# Mutating an antibody Fv against a bacterial YdhG-like domain-containing protein

Target sequence: MADAKTKPTAASVDEYLASRATAQQLVDCHAIMAICARVTGHPPVMWGPSIVGFGSYSYRYDSGHSGTSCLTGLAVRGKELVVYLMVEDPAQMELLTRLGKHRRTAACLYLKRLADVDTAVLEQLIAASVADLQRRYPGATPA

Starting Fv, numbered sequentially along each chain: VH: EVKLLESGGGLVKPGGSLKLSCTASGIILSKYTMSWVRQIPEKRLEWVASISHKSVASYPDSVAGRFTISRDNVRNILYLQMSSLRSEDTALYYCARGIFLNYWGQGTLVTVSS VL: DIVMTQAAFSNPVTLGTSASISCRSTKSVEDLIGFYQVYWYLQKPGQSPQLLIYQNTDRASGVPNRFSSSGSGTDFTLRISRVEAEDVGVYYCAQNVNMPWTFGGGTKLEIK

All structures and binding effects described here are computed predictions, not measurements.

## Heavy-chain S52T and light-chain D58A

With S52T/D58A installed, the Fv is predicted to be a far inferior binder, so the starting design remains the current lead. Heavy-chain S52 only grazes target A10, whereas light-chain D58 forms a salt bridge with target R20 and hydrogen-bonds to the G78 backbone. Alanine can do neither, a plausible cause, but this double mutant yields no reliable structure to check.

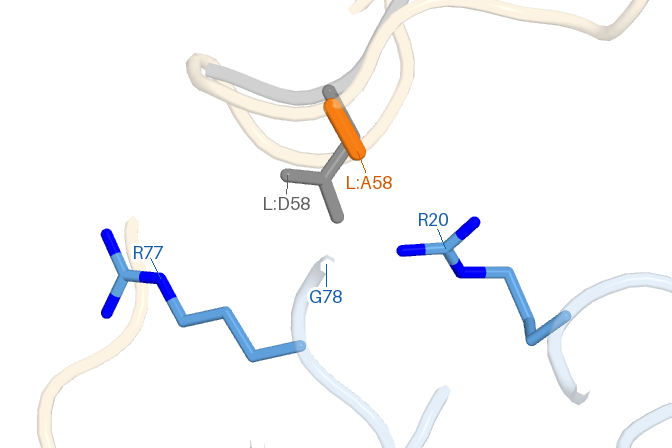
Light-chain D58A beside target R20, R77 and G78, with the old side chain gray, the new one orange and target residues blue. The close-ups each come from a single predicted structure, whose polar contacts are dashed; the discussion ignores those that don't recur across predictions.

## Light-chain E30Q/L32F

For predicted binding, E30Q/L32F is about neutral. Q30 gains a backbone hydrogen bond with target D3, where E30 has no stable contact. F32 adds packing against target W47 and C70 but loses leucine's backbone hydrogen bond to T6. These changes may offset each other, and the current lead stands.

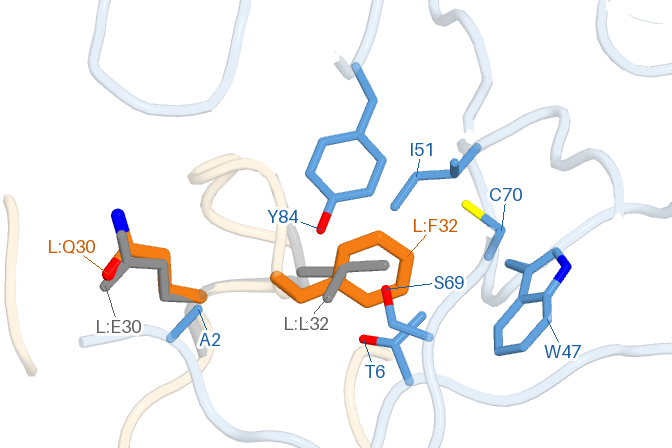
Light-chain E30Q/L32F near target T6, W47, I51, C70 and Y84.

## Light-chain N96S

Introducing N96S leaves predicted affinity about the same. The shorter serine nearly loses contact with target P49, while heavy-chain I99 gains a backbone hydrogen bond to target E15, perhaps compensating. N96 stays.

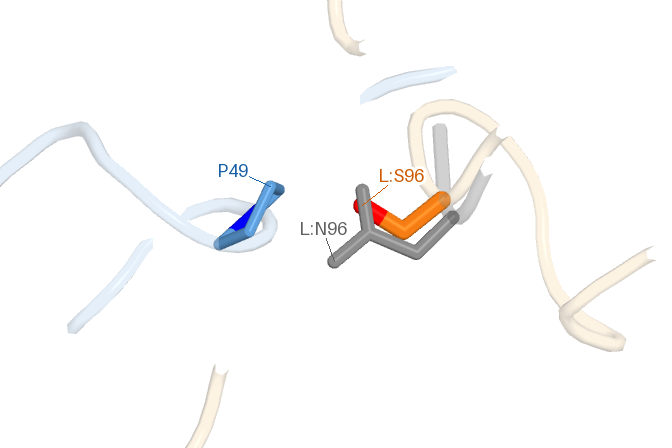
Light-chain N96S beside target P49.

## Light-chain I33M

Under I33M, modelled binding is better, and this design becomes the current lead. Isoleucine rests against target I51 and Y84. Methionine keeps both and also reaches L74, A75, V82 and C108. Its longer, unbranched side chain probably fits this largely hydrophobic sheet surface more closely.

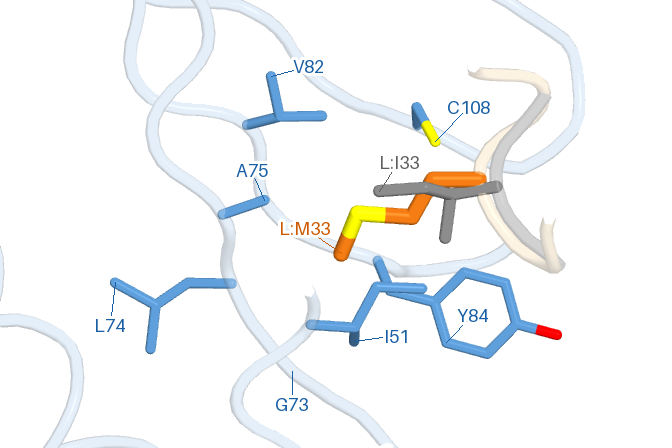
Light-chain I33M among target I51, L74, A75, V82, Y84 and C108.

## Light-chain L32M

The expected effect of L32M on affinity is negligible. Methionine keeps the backbone hydrogen bond to target T6 and adds contact with I51 and C70, but neighboring light-chain M33 loses target V82. Packing seems to be redistributed rather than improved, and the mutation is dropped.

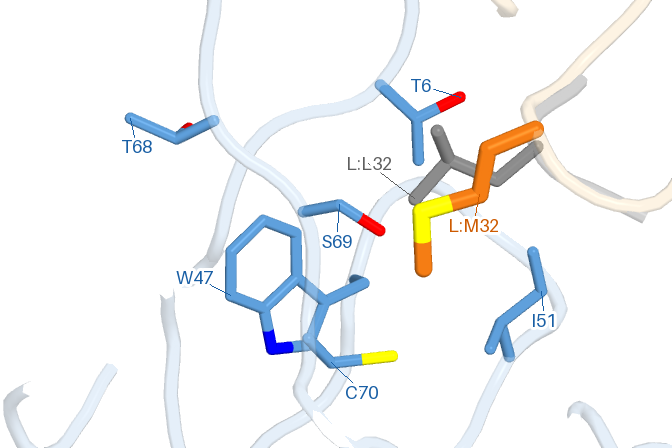
Light-chain L32M near target T6, W47, I51, S69 and C70.

## Heavy-chain I99L

For the I99L variant, the computed result is a gain in binding over the current lead. Leucine preserves isoleucine's contact with target Y16 and adds packing and a backbone hydrogen bond to E15. Moving the side-chain branch outward may let CDR-H3 settle against this target helix. I99L is carried forward.

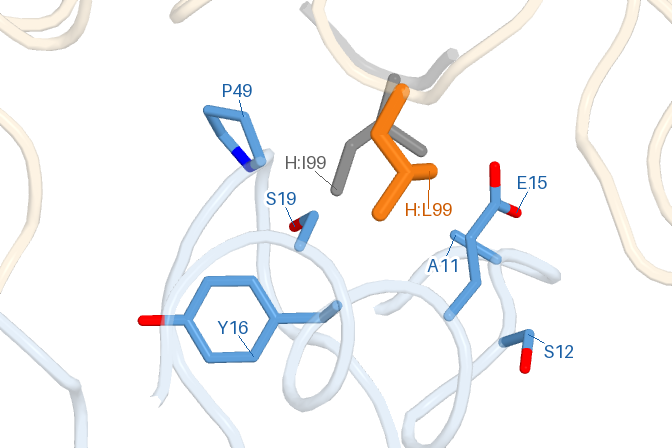
Heavy-chain I99L beside target E15, Y16 and S19.

## Heavy-chain S55G and light-chain T57S

With S55G/T57S in place, the Fv is predicted to be a superior binder, and both mutations join the current lead. Heavy-chain position 55 has no lasting target contact before or after, and light-chain position 57 hydrogen-bonds to target R77 either way. The contacts explain neither the gain nor which mutation supplies it.

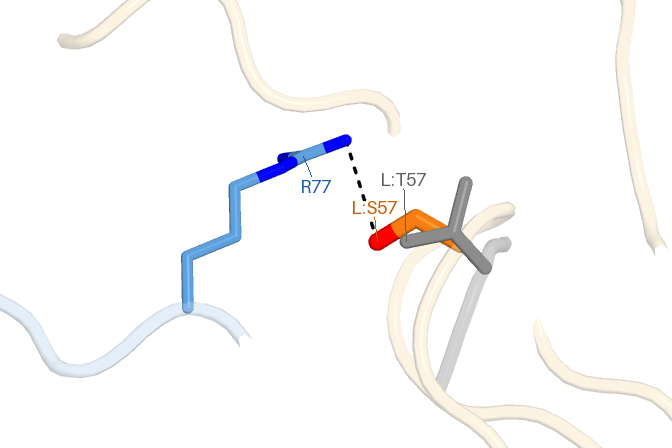
Light-chain T57S beside target R77.

## Light-chain F35D

For modelled binding, F35D is severely detrimental. Phenylalanine lies against target R77, V82 and Y110. Aspartate forms a salt bridge with R77 but gives up the other two residues. The charge pair apparently cannot repay the lost aromatic packing and the cost of pulling a carboxylate from water. F35 stays.

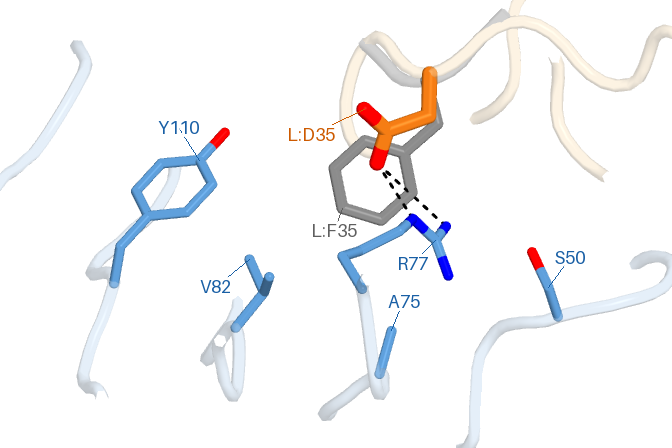
Light-chain F35D near target R77, V82 and Y110.

## Heavy-chain T33R and light-chain E30M

Introducing T33R/E30M lowers predicted affinity, so neither is kept. Heavy-chain T33 holds target E15 through both backbone and side chain, while arginine retains only the backbone bond despite its complementary charge. Light-chain position 30 trades packing on target A2 for a glancing contact with K5. Either loss could contribute.

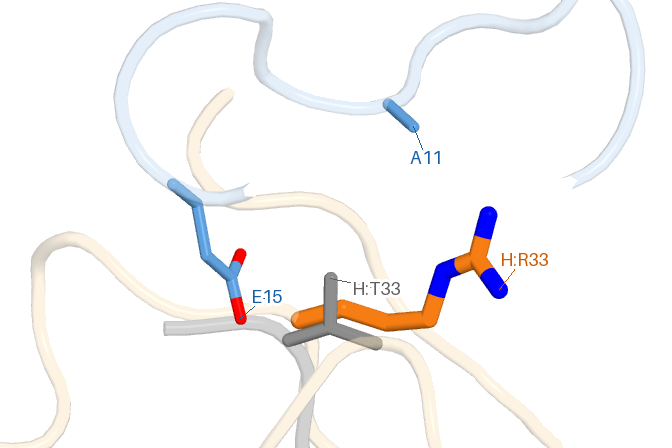
Heavy-chain T33R beside target A11 and E15.

## Light-chain L32F/S57T

Under L32F/S57T, computed binding is essentially unaffected. F32 exchanges the backbone hydrogen bond to target T6 for added packing on W47, C70 and Y84, while light-chain M33 loses target L74. The restored T57 bonds to target R77 just as serine does. Opposing effects could be hidden within the pair, which is set aside.

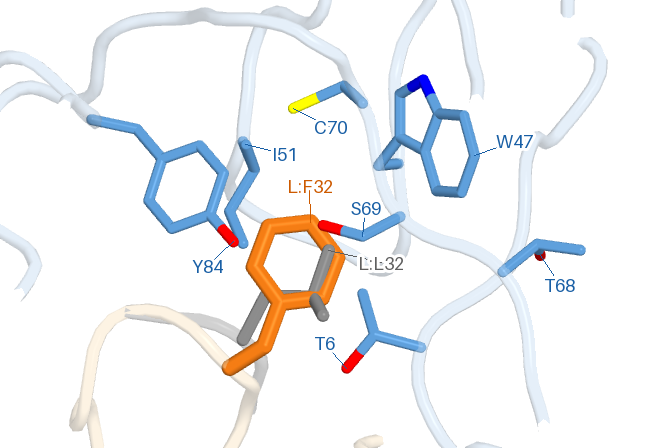
Light-chain L32F among target T6, W47, I51, C70 and Y84.

## Light-chain D31Y/Q37S

The expected effect of D31Y/Q37S on affinity is strongly detrimental. In the current lead, which stays, D31 sits against target I51, and Q37 touches target P49 and hydrogen-bonds to S50. Tyrosine may be too bulky or serine too short, but the mutant cannot be placed on the target with confidence, so both ideas are conjecture.

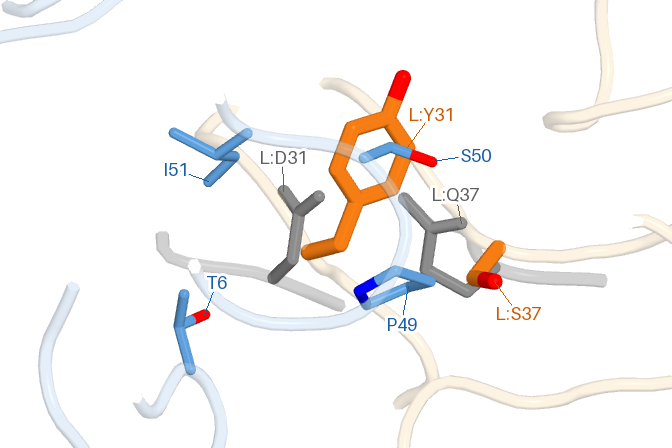
Light-chain D31Y/Q37S near target P49, S50 and I51.

## Light-chain D31P/Y54F

For the D31P/Y54F variant, the prediction is a large loss of binding relative to the current lead, and the pair is discarded. Beforehand, D31 contacts target I51 and framework Y54 leans on target R20. Proline could distort CDR-L1, and phenylalanine removes a hydroxyl near that arginine, but no dependable model of the new complex emerges to test either explanation.

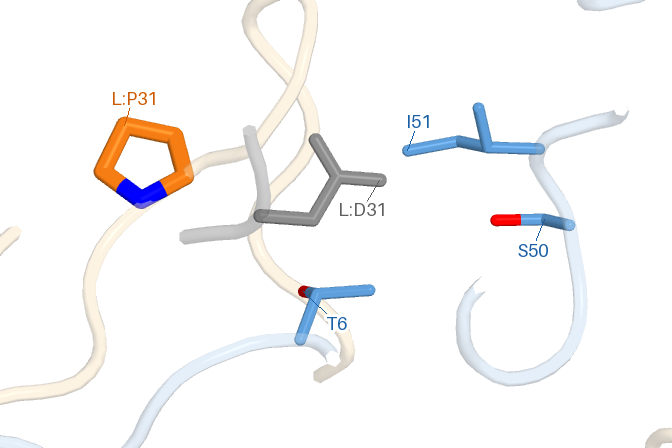
Light-chain D31P beside target T6, S50 and I51.

## Light-chain L32F/V97Y

With L32F/V97Y installed, the Fv is modelled as a superior binder and becomes the current lead. V97 makes no consistent target contact, whereas Y97 hydrogen-bonds to target D3 and packs against D3 and K5. F32 again spreads onto target W47, C70 and Y84 without the T6 hydrogen bond, and light-chain M33 again loses target L74.

Both earlier pairs containing L32F are neutral, which hints that tyrosine's reach to the target's N-terminal loop matters. V97Y is never tested alone, however, so the gain belongs to the pair.

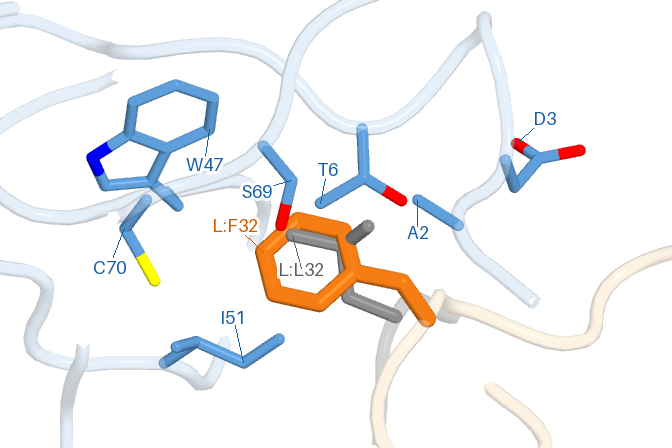
Light-chain L32F near target D3, T6, W47, I51 and C70.

## Heavy-chain H53T and light-chain Q37F

Under H53T/Q37F, predicted binding is far worse, and the current lead is unchanged. Heavy-chain T53 still touches target S12. Light-chain F37 keeps target P49 but lacks the amide that bonds to S50.

Elsewhere, target E15 loses its packing with heavy-chain Y32 and its bond to the heavy-chain L99 backbone, and light-chain F32 loses target W47. The bulky ring at position 37 may shift the whole interface, though H53T could share the responsibility.

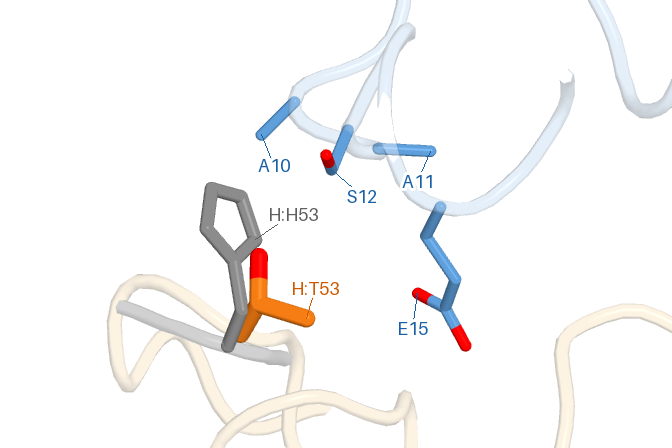
Heavy-chain H53T beside target A10, A11, S12 and E15.

## The final design: heavy-chain S55G/I99L and light-chain L32F/I33M/T57S/V97Y

The best design overall carries these six mutations. It is predicted to bind far better than the starting Fv, with a confidently modelled interface.

Final Fv: VH: EVKLLESGGGLVKPGGSLKLSCTASGIILSKYTMSWVRQIPEKRLEWVASISHKGVASYPDSVAGRFTISRDNVRNILYLQMSSLRSEDTALYYCARGLFLNYWGQGTLVTVSS VL: DIVMTQAAFSNPVTLGTSASISCRSTKSVEDFMGFYQVYWYLQKPGQSPQLLIYQNSDRASGVPNRFSSSGSGTDFTLRISRVEAEDVGVYYCAQNYNMPWTFGGGTKLEIK

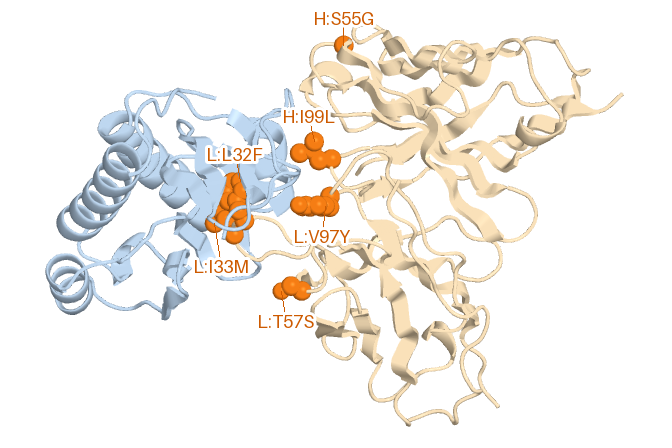
The final complex, with the target pale blue, the binder pale orange and side chains that differ from the start as orange spheres.

## What this target wants from a binder

The predictions favor hydrophobic CDR-L1 side chains against the target's sheet: flexible light-chain M33 by target I51, V82 and Y84, and aromatic light-chain F35 by target R77. Light-chain position 32 tolerates leucine, methionine or phenylalanine, and the best design pairs F32 with Y97, which reaches target D3 and K5.

Around that patch, they favor preserving polar contacts. Heavy-chain T33 and the L99 backbone hold target E15, with heavy-chain L99 and F100 covering target Y16. Light-chain Q37, Q55 and acidic D58 engage target S50 and R20.

They disfavor trading light-chain F35 for aspartate, even with a salt bridge gained. Replacing heavy-chain T33 or light-chain D31, Q37, Y54 or D58 also looks risky, although that evidence comes only from paired mutations.